# Substitutions in an antibody Fv modelled against an archaeal MoaD/ThiS family protein

The target was a MoaD/ThiS family protein from Archaea.

Target sequence: MLIMKIKLLYDRGEKIIEVDKDVKVRDILERAGINTETVIVKKDGNIVTEEEELKTGDIIEAVRIISGG

Starting Fv, with each chain numbered sequentially: VH: EVQLVESGGDLVKPGGSLKLSCAASGFRLRLYFTSWVRQTPDKRLEWVATISTYKANIYYPDTVKGRFTISRDNAKNTLYLQMSSLKSEDTAMYYCTRRNVDYSDENALTDYWGQGTSVTVSS VL: NIMMTQSPSSLAVSAGEKVTMNCKSSQSLFDDDFGKNFLAWYQQKPGQSPKLLIYWASTRASGVPDRFTGSGSGTDFTLTISSVQTEDLAVYYCHQYLDPPGFTFGGGTKLEIK

Here is the predicted structure of the unmutated complex.
Amino acid sequence: MLIMKIKLLYDRGEKIIEVDKDVKVRDILERAGINTETVIVKKDGNIVTEEEELKTGDIIEAVRIISGG
Amino acid sequence: EVQLVESGGDLVKPGGSLKLSCAASGFRLRLYFTSWVRQTPDKRLEWVATISTYKANIYYPDTVKGRFTISRDNAKNTLYLQMSSLKSEDTAMYYCTRRNVDYSDENALTDYWGQGTSVTVSS
Amino acid sequence: NIMMTQSPSSLAVSAGEKVTMNCKSSQSLFDDDFGKNFLAWYQQKPGQSPKLLIYWASTRASGVPDRFTGSGSGTDFTLTISSVQTEDLAVYYCHQYLDPPGFTFGGGTKLEIK
């Protein structure tokens, strides 16, 4: 598979994002205009880093980091 | 707003070469799959080249492989199609297209097409 | 490459009549992971670039009149115009976007208004 379709969940919305095979989470975030430092990323419910590799059908959830006092 | 403007179409003899340009505005080319699609005189639409997002993977159908080269200048936000060994069957209107790969149920899927640039290959 | 076949190649009807045109793909356009058919219909009026009418096989693009209806699934798809208007004179293309590197189109159906 040369092309991947990735579902991204962010701000209660979802998008299907089509990218090259072997792209990483950070590429998805850049495409969506999301600063990697502002979110925690989950793949299949597990926290992953921006360097995590992706495959077609992956669901990526970007959760805003909420800073507390 | 998103715009695509093709240029460089001309009359060329068989065996000749031509370079088409597509100036993009309103978005960054490296973030989207972009393609050249041609429309022949009988009104058929034929895909001729695609360049992918960040990795810039390049794809061609067998009809143009080895003769056409798609490329992208991210600094100028411009897509190119270098055509060589042109044949009469390459005569067409050449369109630059961007496919909207961020599909969602809440947003309309949108495609963007330029106005086209005409290429005629004739003796 | 996924081959797309359209029929008929052309037809002529009077304004107000119902029109049906068909599109077949050489393999299924339904993606189980996303639950959608990756099939679009385009309208190209004389002297214009193609314009998106329908995506996901049956969803109308913004501003498209409800007389245009897309239907079908898998390998067989239909575009129906319930009451043709004079401004509907165009060539209509089906297009698959399941395999993005090789975006393919049907041969088109030319609609003429008597």

All structures and effects on binding described here were computed, and none was measured.

## Round 1

Heavy F33V and light P100L were predicted to be tolerated, leaving the design about level with the starting Fv. They removed an aromatic ring from CDR-H1 and a proline from CDR-L3. Neither design could be placed reliably on the target, so there were no contacts to compare, and the starting Fv remained the parent.

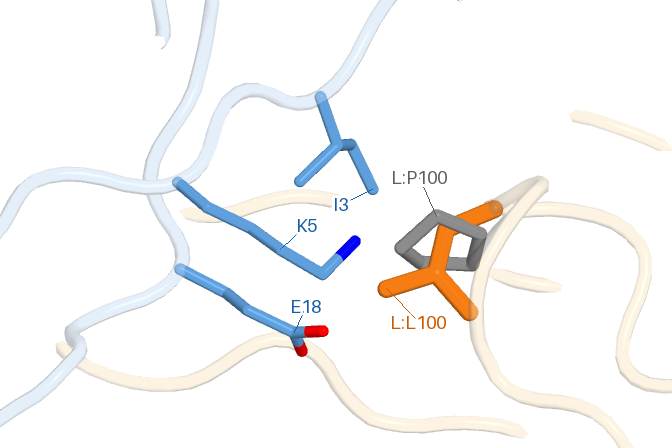
Light P100L is shown with the old side chain in gray, the new one in orange, and target I3, K5 and E18 in blue. In every panel, a dashed line is a polar contact in that particular model; some don't hold up in repeat predictions, and the text doesn't count them.

## Round 2

The combination of heavy T53H and light F34K came out behind the parent in the prediction. It put a bulkier ring in CDR-H2 and exchanged an aromatic group for a positive charge in CDR-L1. With both complexes uncertain, the decline could not be traced to a contact or to either substitution.

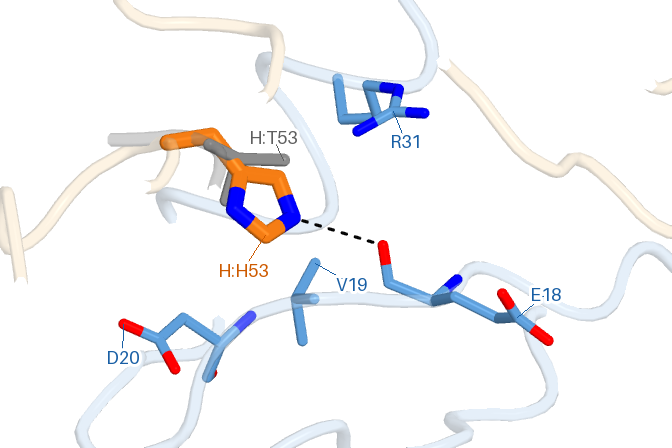
Heavy T53H is shown with target E18, V19, D20 and R31.

## Round 3

Heavy T53D and heavy Y103T were expected to leave affinity about the same. Adding a carboxylate to CDR-H2 while shortening a CDR-H3 side chain still gave no well-defined binding mode, and the parent was retained.

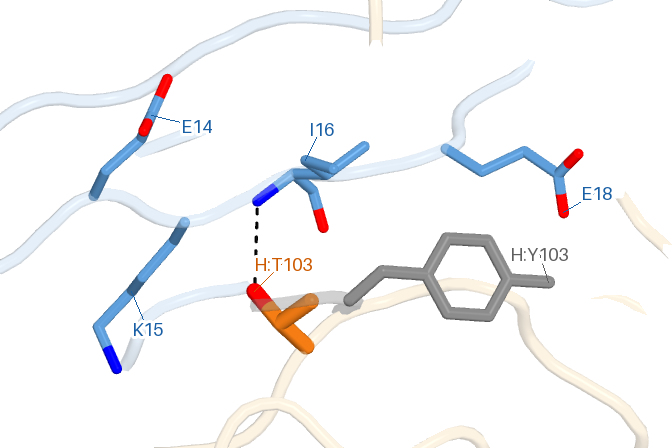
Heavy Y103T appears with target E14, K15, I16 and E18.

## Round 4

Heavy V101D and heavy Y103F together were expected to enhance affinity, and this design became the parent. The Fv now took up a credible position on the target. Heavy D101 lay against target K15 and hydrogen-bonded to it through its own backbone, while heavy F103 nestled among target L8, Y10, K15 and A32.

A ring without a hydroxyl may have suited that largely nonpolar patch, and an aspartate may have been welcome near a lysine. The two CDR-H3 substitutions arrived together, however, so neither could be credited alone.

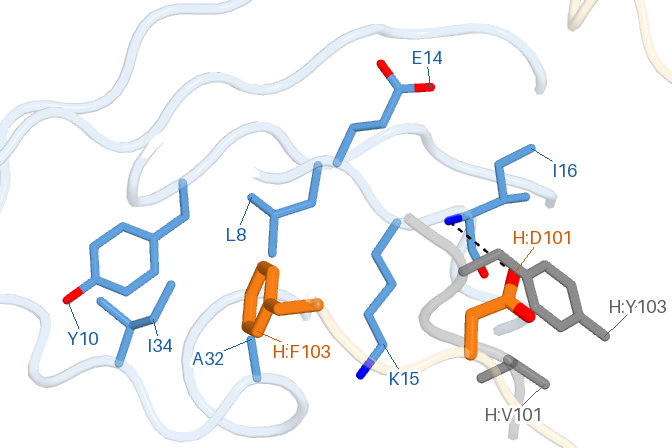
Heavy Y103F and V101D are shown, with the old binder laid onto the new pose, among target residues including L8, Y10, K15 and A32.

## Round 5

Light P100Y was predicted to be damaging and was not kept. In the parent, this CDR-L3 proline rested against target strand residues I3 and E18, whereas the tyrosine variant had no dependable placement. Proline is compact and restricts the backbone, so the larger side chain may have crowded the site or the loop may have lost a useful shape.

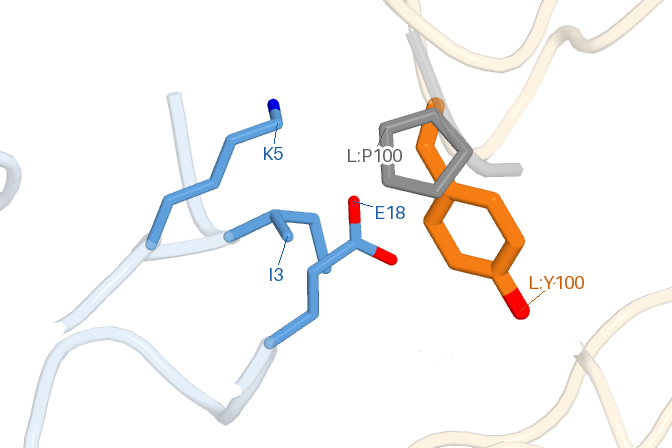
Light P100Y is drawn with target I3, K5 and E18.

## Round 6

Light P101V came out far ahead in the prediction and was carried forward. Valine lay against target I3, as proline had, and nearby light D99 gained a salt bridge with target K5.

This substitution was made alone, so the improvement belonged to it. Valine plausibly preserved the hydrophobic contact while freeing the CDR-L3 backbone to settle more favorably against the target strand. How much the new salt bridge itself contributed was unclear.

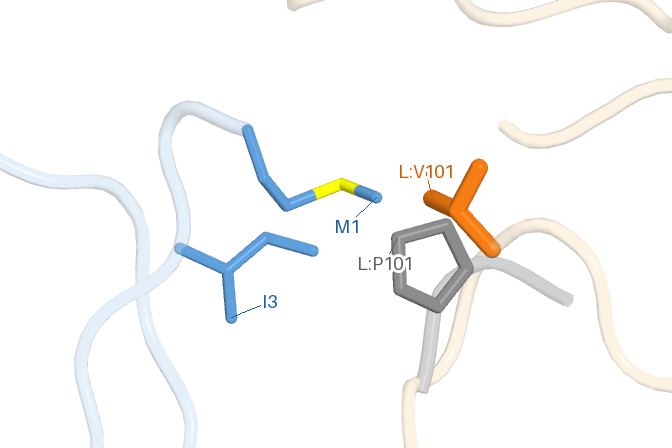
Light P101V is shown with target M1 and I3.

## Round 7

Heavy D101Y with light L98Y was expected to reduce affinity greatly. In the current parent, heavy D101 formed a salt bridge with R31 of the target helix, but the tyrosine merely grazed target I16 and E18. Light L98 had made a backbone hydrogen bond to target K5, which light Y98 hardly reached.

Heavy Y54 also lost its packing against target E30, and the salt bridge from light D99 to target K5 disappeared. Removal of the charge partner for R31 was a plausible cause, although either substitution could have disturbed the interface.

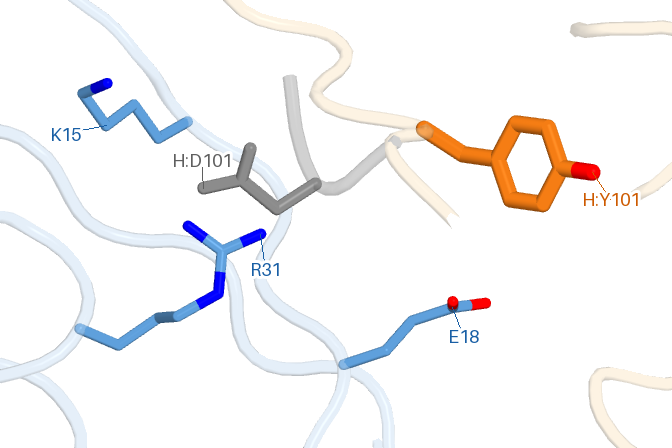
Heavy D101Y appears with target K15, E18 and R31.

## Round 8

Heavy T53H and light P100K were predicted to be severely damaging. Heavy T53 had hydrogen-bonded to both the backbone and the side chain of target D20, and light P100 had covered target I3 and E18. The variant could not be positioned with confidence.

Histidine may have been too large to reproduce the threonine's bonds, and lysine too long and flexible to stand in for proline. Their separate effects were unresolved.

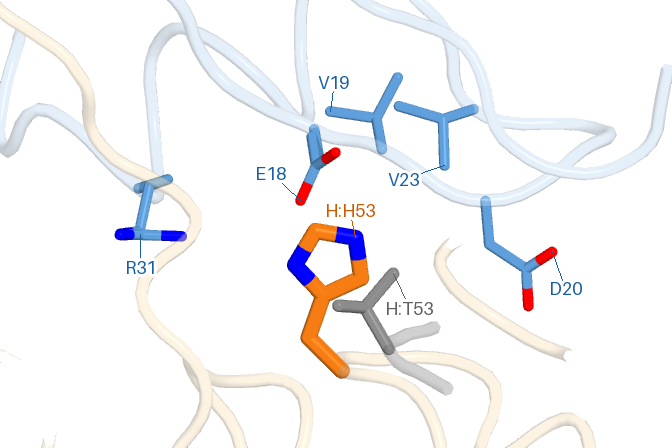
Heavy T53H is drawn with target E18, V19, D20, V23 and R31.

## Round 9

With heavy Y54A, the design fell far behind the parent in the prediction. The tyrosine had lain across target helix residues D27 and E30, hydrogen-bonding to the D27 backbone and to E30, while its own backbone bonded to target D20. Alanine left no convincing complex. Since alanine can still form backbone hydrogen bonds, the result suggested that a large side chain was needed against the helix.

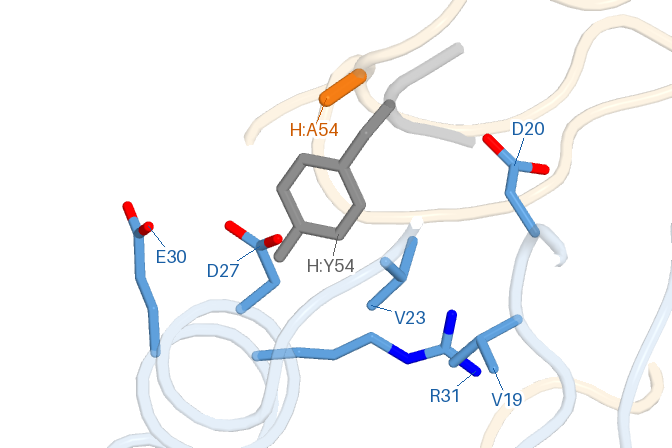
Heavy Y54A is shown with target residues including D20, D27 and E30.

## Round 10

Light F38L was predicted to be tolerated, and the parent was unchanged. The phenylalanine had only skimmed target K5, and leucine made no persistent contact. Light D33 came to rest against K5, while light L98 lost its hydrogen bond and light D99 its salt bridge to that residue. Heavy Y54 also stopped packing against target E30. The neutral result suggested that these contacts could be rearranged at little cost.

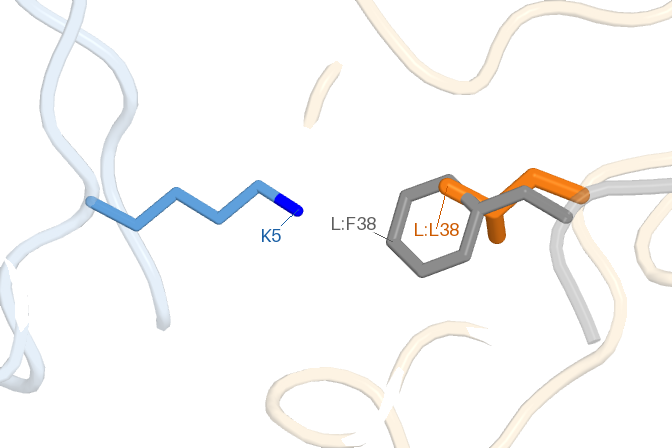
Light F38L appears with target K5.

## Round 11

Heavy K55R and light D31E came out about level with the parent in the prediction and were not adopted. Both conserved charge. Heavy R55 kept the lysine's packing and backbone hydrogen bond with target D20, and added a bond to the backbone of target D22 without evident benefit. Light position 31 made no lasting contact as either acid.

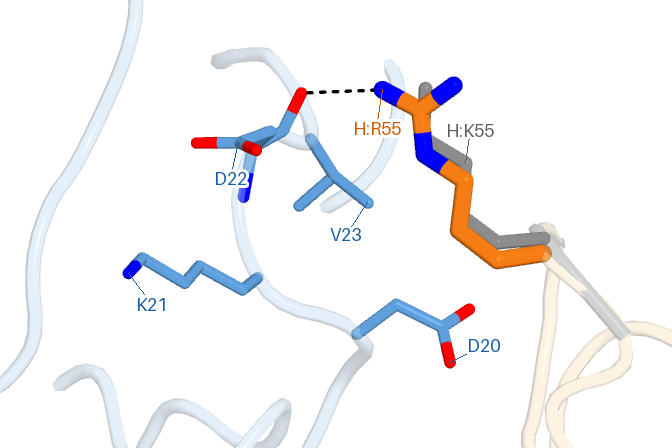
Heavy K55R is drawn with target D20, K21, D22 and V23.

## Round 12

Light P100F was expected to reduce affinity sharply. The proline's contact with target I3 and E18 gave way to an ill-defined complex, as it had with tyrosine. The tyrosine hydroxyl was therefore unlikely to have been the problem in round 5. Excess bulk or loss of the proline's backbone constraint was the more plausible explanation.

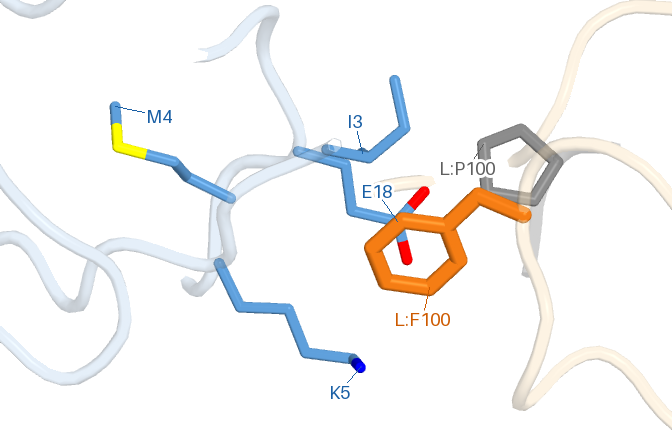
Light P100F is shown with target I3, M4, K5 and E18.

## Round 13

Heavy Y54F and light F38Y were predicted to be advantageous, and both entered the parent. Heavy F54 retained the backbone hydrogen bond to target D20 and the packing against D27, but gave up the other hydrogen bonds and the contact with E30. Set beside the alanine result, this implied that the ring mattered more than its hydroxyl.

Light Y38 made only glancing contact with target K5 and I16. Elsewhere, light F34 extended its packing to target I6 and G57, heavy K55 gained a hydrogen bond to the backbone of target K21, and light D99 lost its salt bridge with K5. Closer seating of CDR-L1 may have helped, but neither substitution was tested alone.

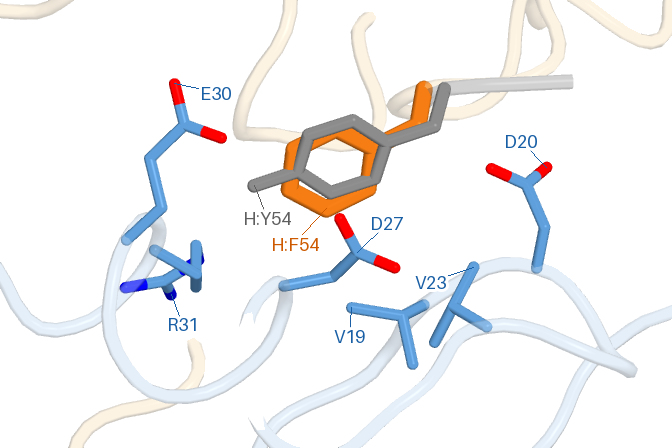
Heavy Y54F appears with target residues including D20, D27 and E30.

## Round 14

Heavy R28K with heavy D101P came out far behind in the prediction. Both positions lost salt bridges to the target helix, R28 with E30 and D101 with R31. Heavy K28 found no stable partner, while heavy P101 lay against target E18 and R31 and formed a main-chain hydrogen bond with E18.

Heavy T53 also lost its bonds to target D20, and heavy Y32 its packing against R31. New contacts from heavy N57 to target D20 and heavy Y59 to target L2 did not compensate. The pattern suggested that the heavy chain had shifted, though the responsible substitution was not isolated.

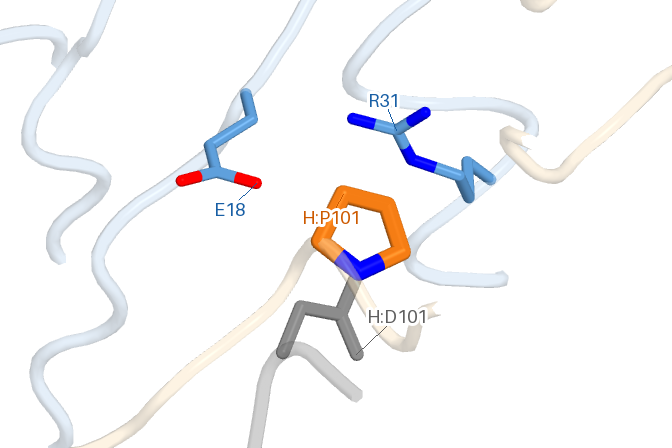
Heavy D101P is shown with target E18 and R31, with the old binder laid onto the new pose.

## Round 15

Heavy F33L and heavy S104D were expected to have little effect on affinity and were not retained. Leucine kept the phenylalanine's contacts with target I3 and E18 but not V19, and heavy position 104 stayed at the fringe of target E14.

Heavy N57 gained a hydrogen bond to target D20, and heavy Y59 met target I3. These gains may have offset the lost contacts of heavy K55 with target K21 and light P100 with target E18. A smaller hydrophobic residue appeared adequate at heavy position 33.

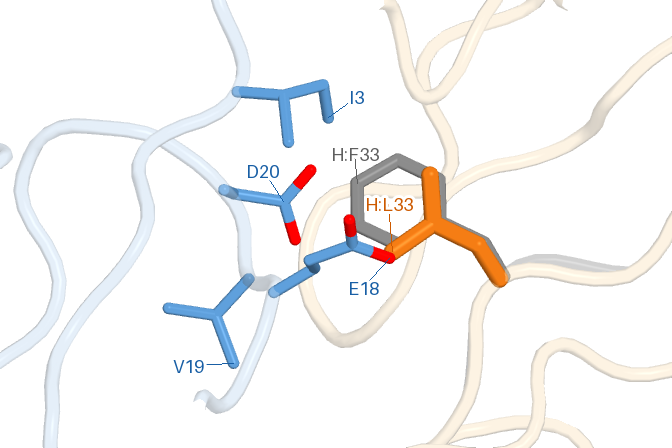
Heavy F33L is drawn with target I3, E18, V19 and D20.

## Round 16

Heavy R28N and heavy R99Q were predicted to be tolerated, without displacing the parent. They removed salt bridges to target E30 and E18, respectively. Heavy N28 had no regular contact, but heavy Q99 hydrogen-bonded to target R31 and the E18 backbone, and no longer held a positive charge near target K5.

Light D31 gained a salt bridge with K5, while heavy K55 lost its bond to target K21. Relief of repulsion and the new polar contacts may have balanced the losses. The apparent dispensability of heavy R28 also pointed to D101P as the likelier cause in round 14.

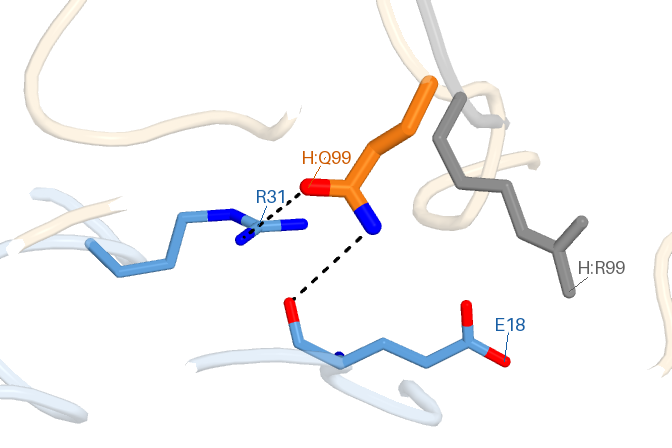
Heavy R99Q appears with target E18 and R31.

## Round 17

Light F34Y and light V101A were expected to reduce affinity. Light F34 had spread over target K5, I6, K7, I16 and G57, whereas tyrosine reached only K5 and I16. Light V101 had covered target M1 and I3, whereas alanine just brushed L2.

Among other shifts, light D31 gained a salt bridge with target K5 and heavy R99 moved clear of that lysine, while light D33 left target G57. Poorer nonpolar packing at one or both substituted sites probably outweighed the electrostatic gains.

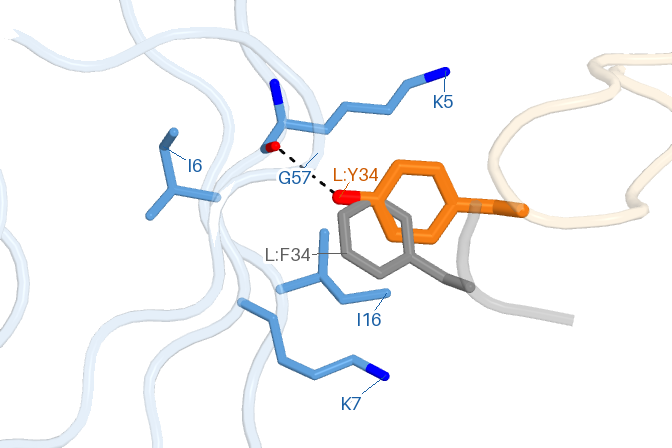
Light F34Y is shown with target K5, I6, K7, I16 and G57.

## Round 18

Heavy D101Y and heavy S104T were predicted to be strongly damaging. Tyrosine again abolished the salt bridge with target R31 and made only marginal contact with I16 and E18, and heavy R99 no longer packed against E18.

Heavy T104 engaged target E14 and K15, with a hydrogen bond to the E14 backbone, and heavy F54 reached target V23, but these additions did not rescue the design. Every replacement of heavy D101 had accompanied a large predicted loss, which implicated the aspartate even though it was never changed alone.

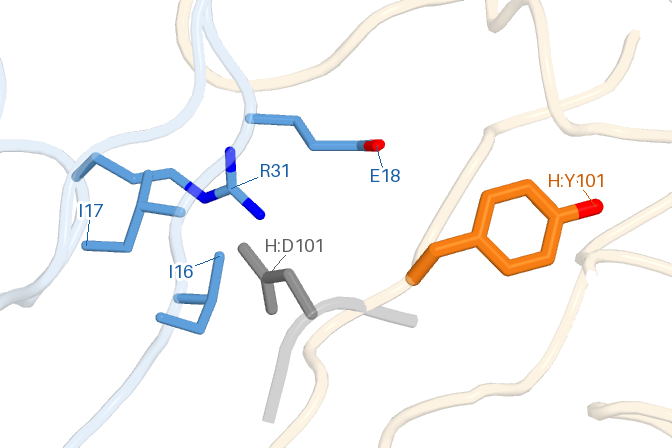
Heavy D101Y is drawn with target I16, I17, E18 and R31.

## Final design

The best design was that of round 13, which came out far ahead of the starting Fv in the prediction and had a confidently modelled interface. It carried heavy Y54F, V101D and Y103F, with light F38Y and P101V.

Final sequences: VH: EVQLVESGGDLVKPGGSLKLSCAASGFRLRLYFTSWVRQTPDKRLEWVATISTFKANIYYPDTVKGRFTISRDNAKNTLYLQMSSLKSEDTAMYYCTRRNDDFSDENALTDYWGQGTSVTVSS VL: NIMMTQSPSSLAVSAGEKVTMNCKSSQSLFDDDFGKNYLAWYQQKPGQSPKLLIYWASTRASGVPDRFTGSGSGTDFTLTISSVQTEDLAVYYCHQYLDPVGFTFGGGTKLEIK

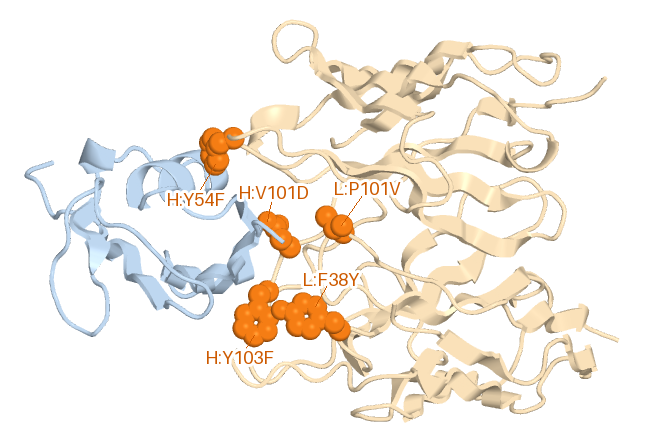
The whole final complex is shown with the target in pale blue, the binder in pale orange, and side chains that differ from the start as orange spheres.

## What the predictions favored

At the target helix, the predictions favored aspartate at heavy 101, paired with target R31, and an aromatic ring at heavy 54 against target D27. Heavy L31 and Y32 added packing around R31, and heavy R28 and R30 paired with target E30. In CDR-H2, the small hydroxyl residues S52 and T53 and the backbones of F54 and K55 held target D20 through hydrogen bonds.

Along the target strands, the favored light-chain side chains were nonpolar: proline at 100 against target I3 and E18, valine at 101 against M1 and I3, and phenylalanine at 34 across K5 to K7, I16 and G57. Heavy positions 28, 33, 55 and 99 each accepted an alternative with little predicted change.

The predictions disfavored aromatic residues at light 100 and truncation of heavy 54. On the less direct evidence of paired substitutions, they also disfavored replacing heavy D101, placing histidine at heavy 53, and combining light F34Y with V101A. Extra contacts elsewhere did not make up for losses at these central positions.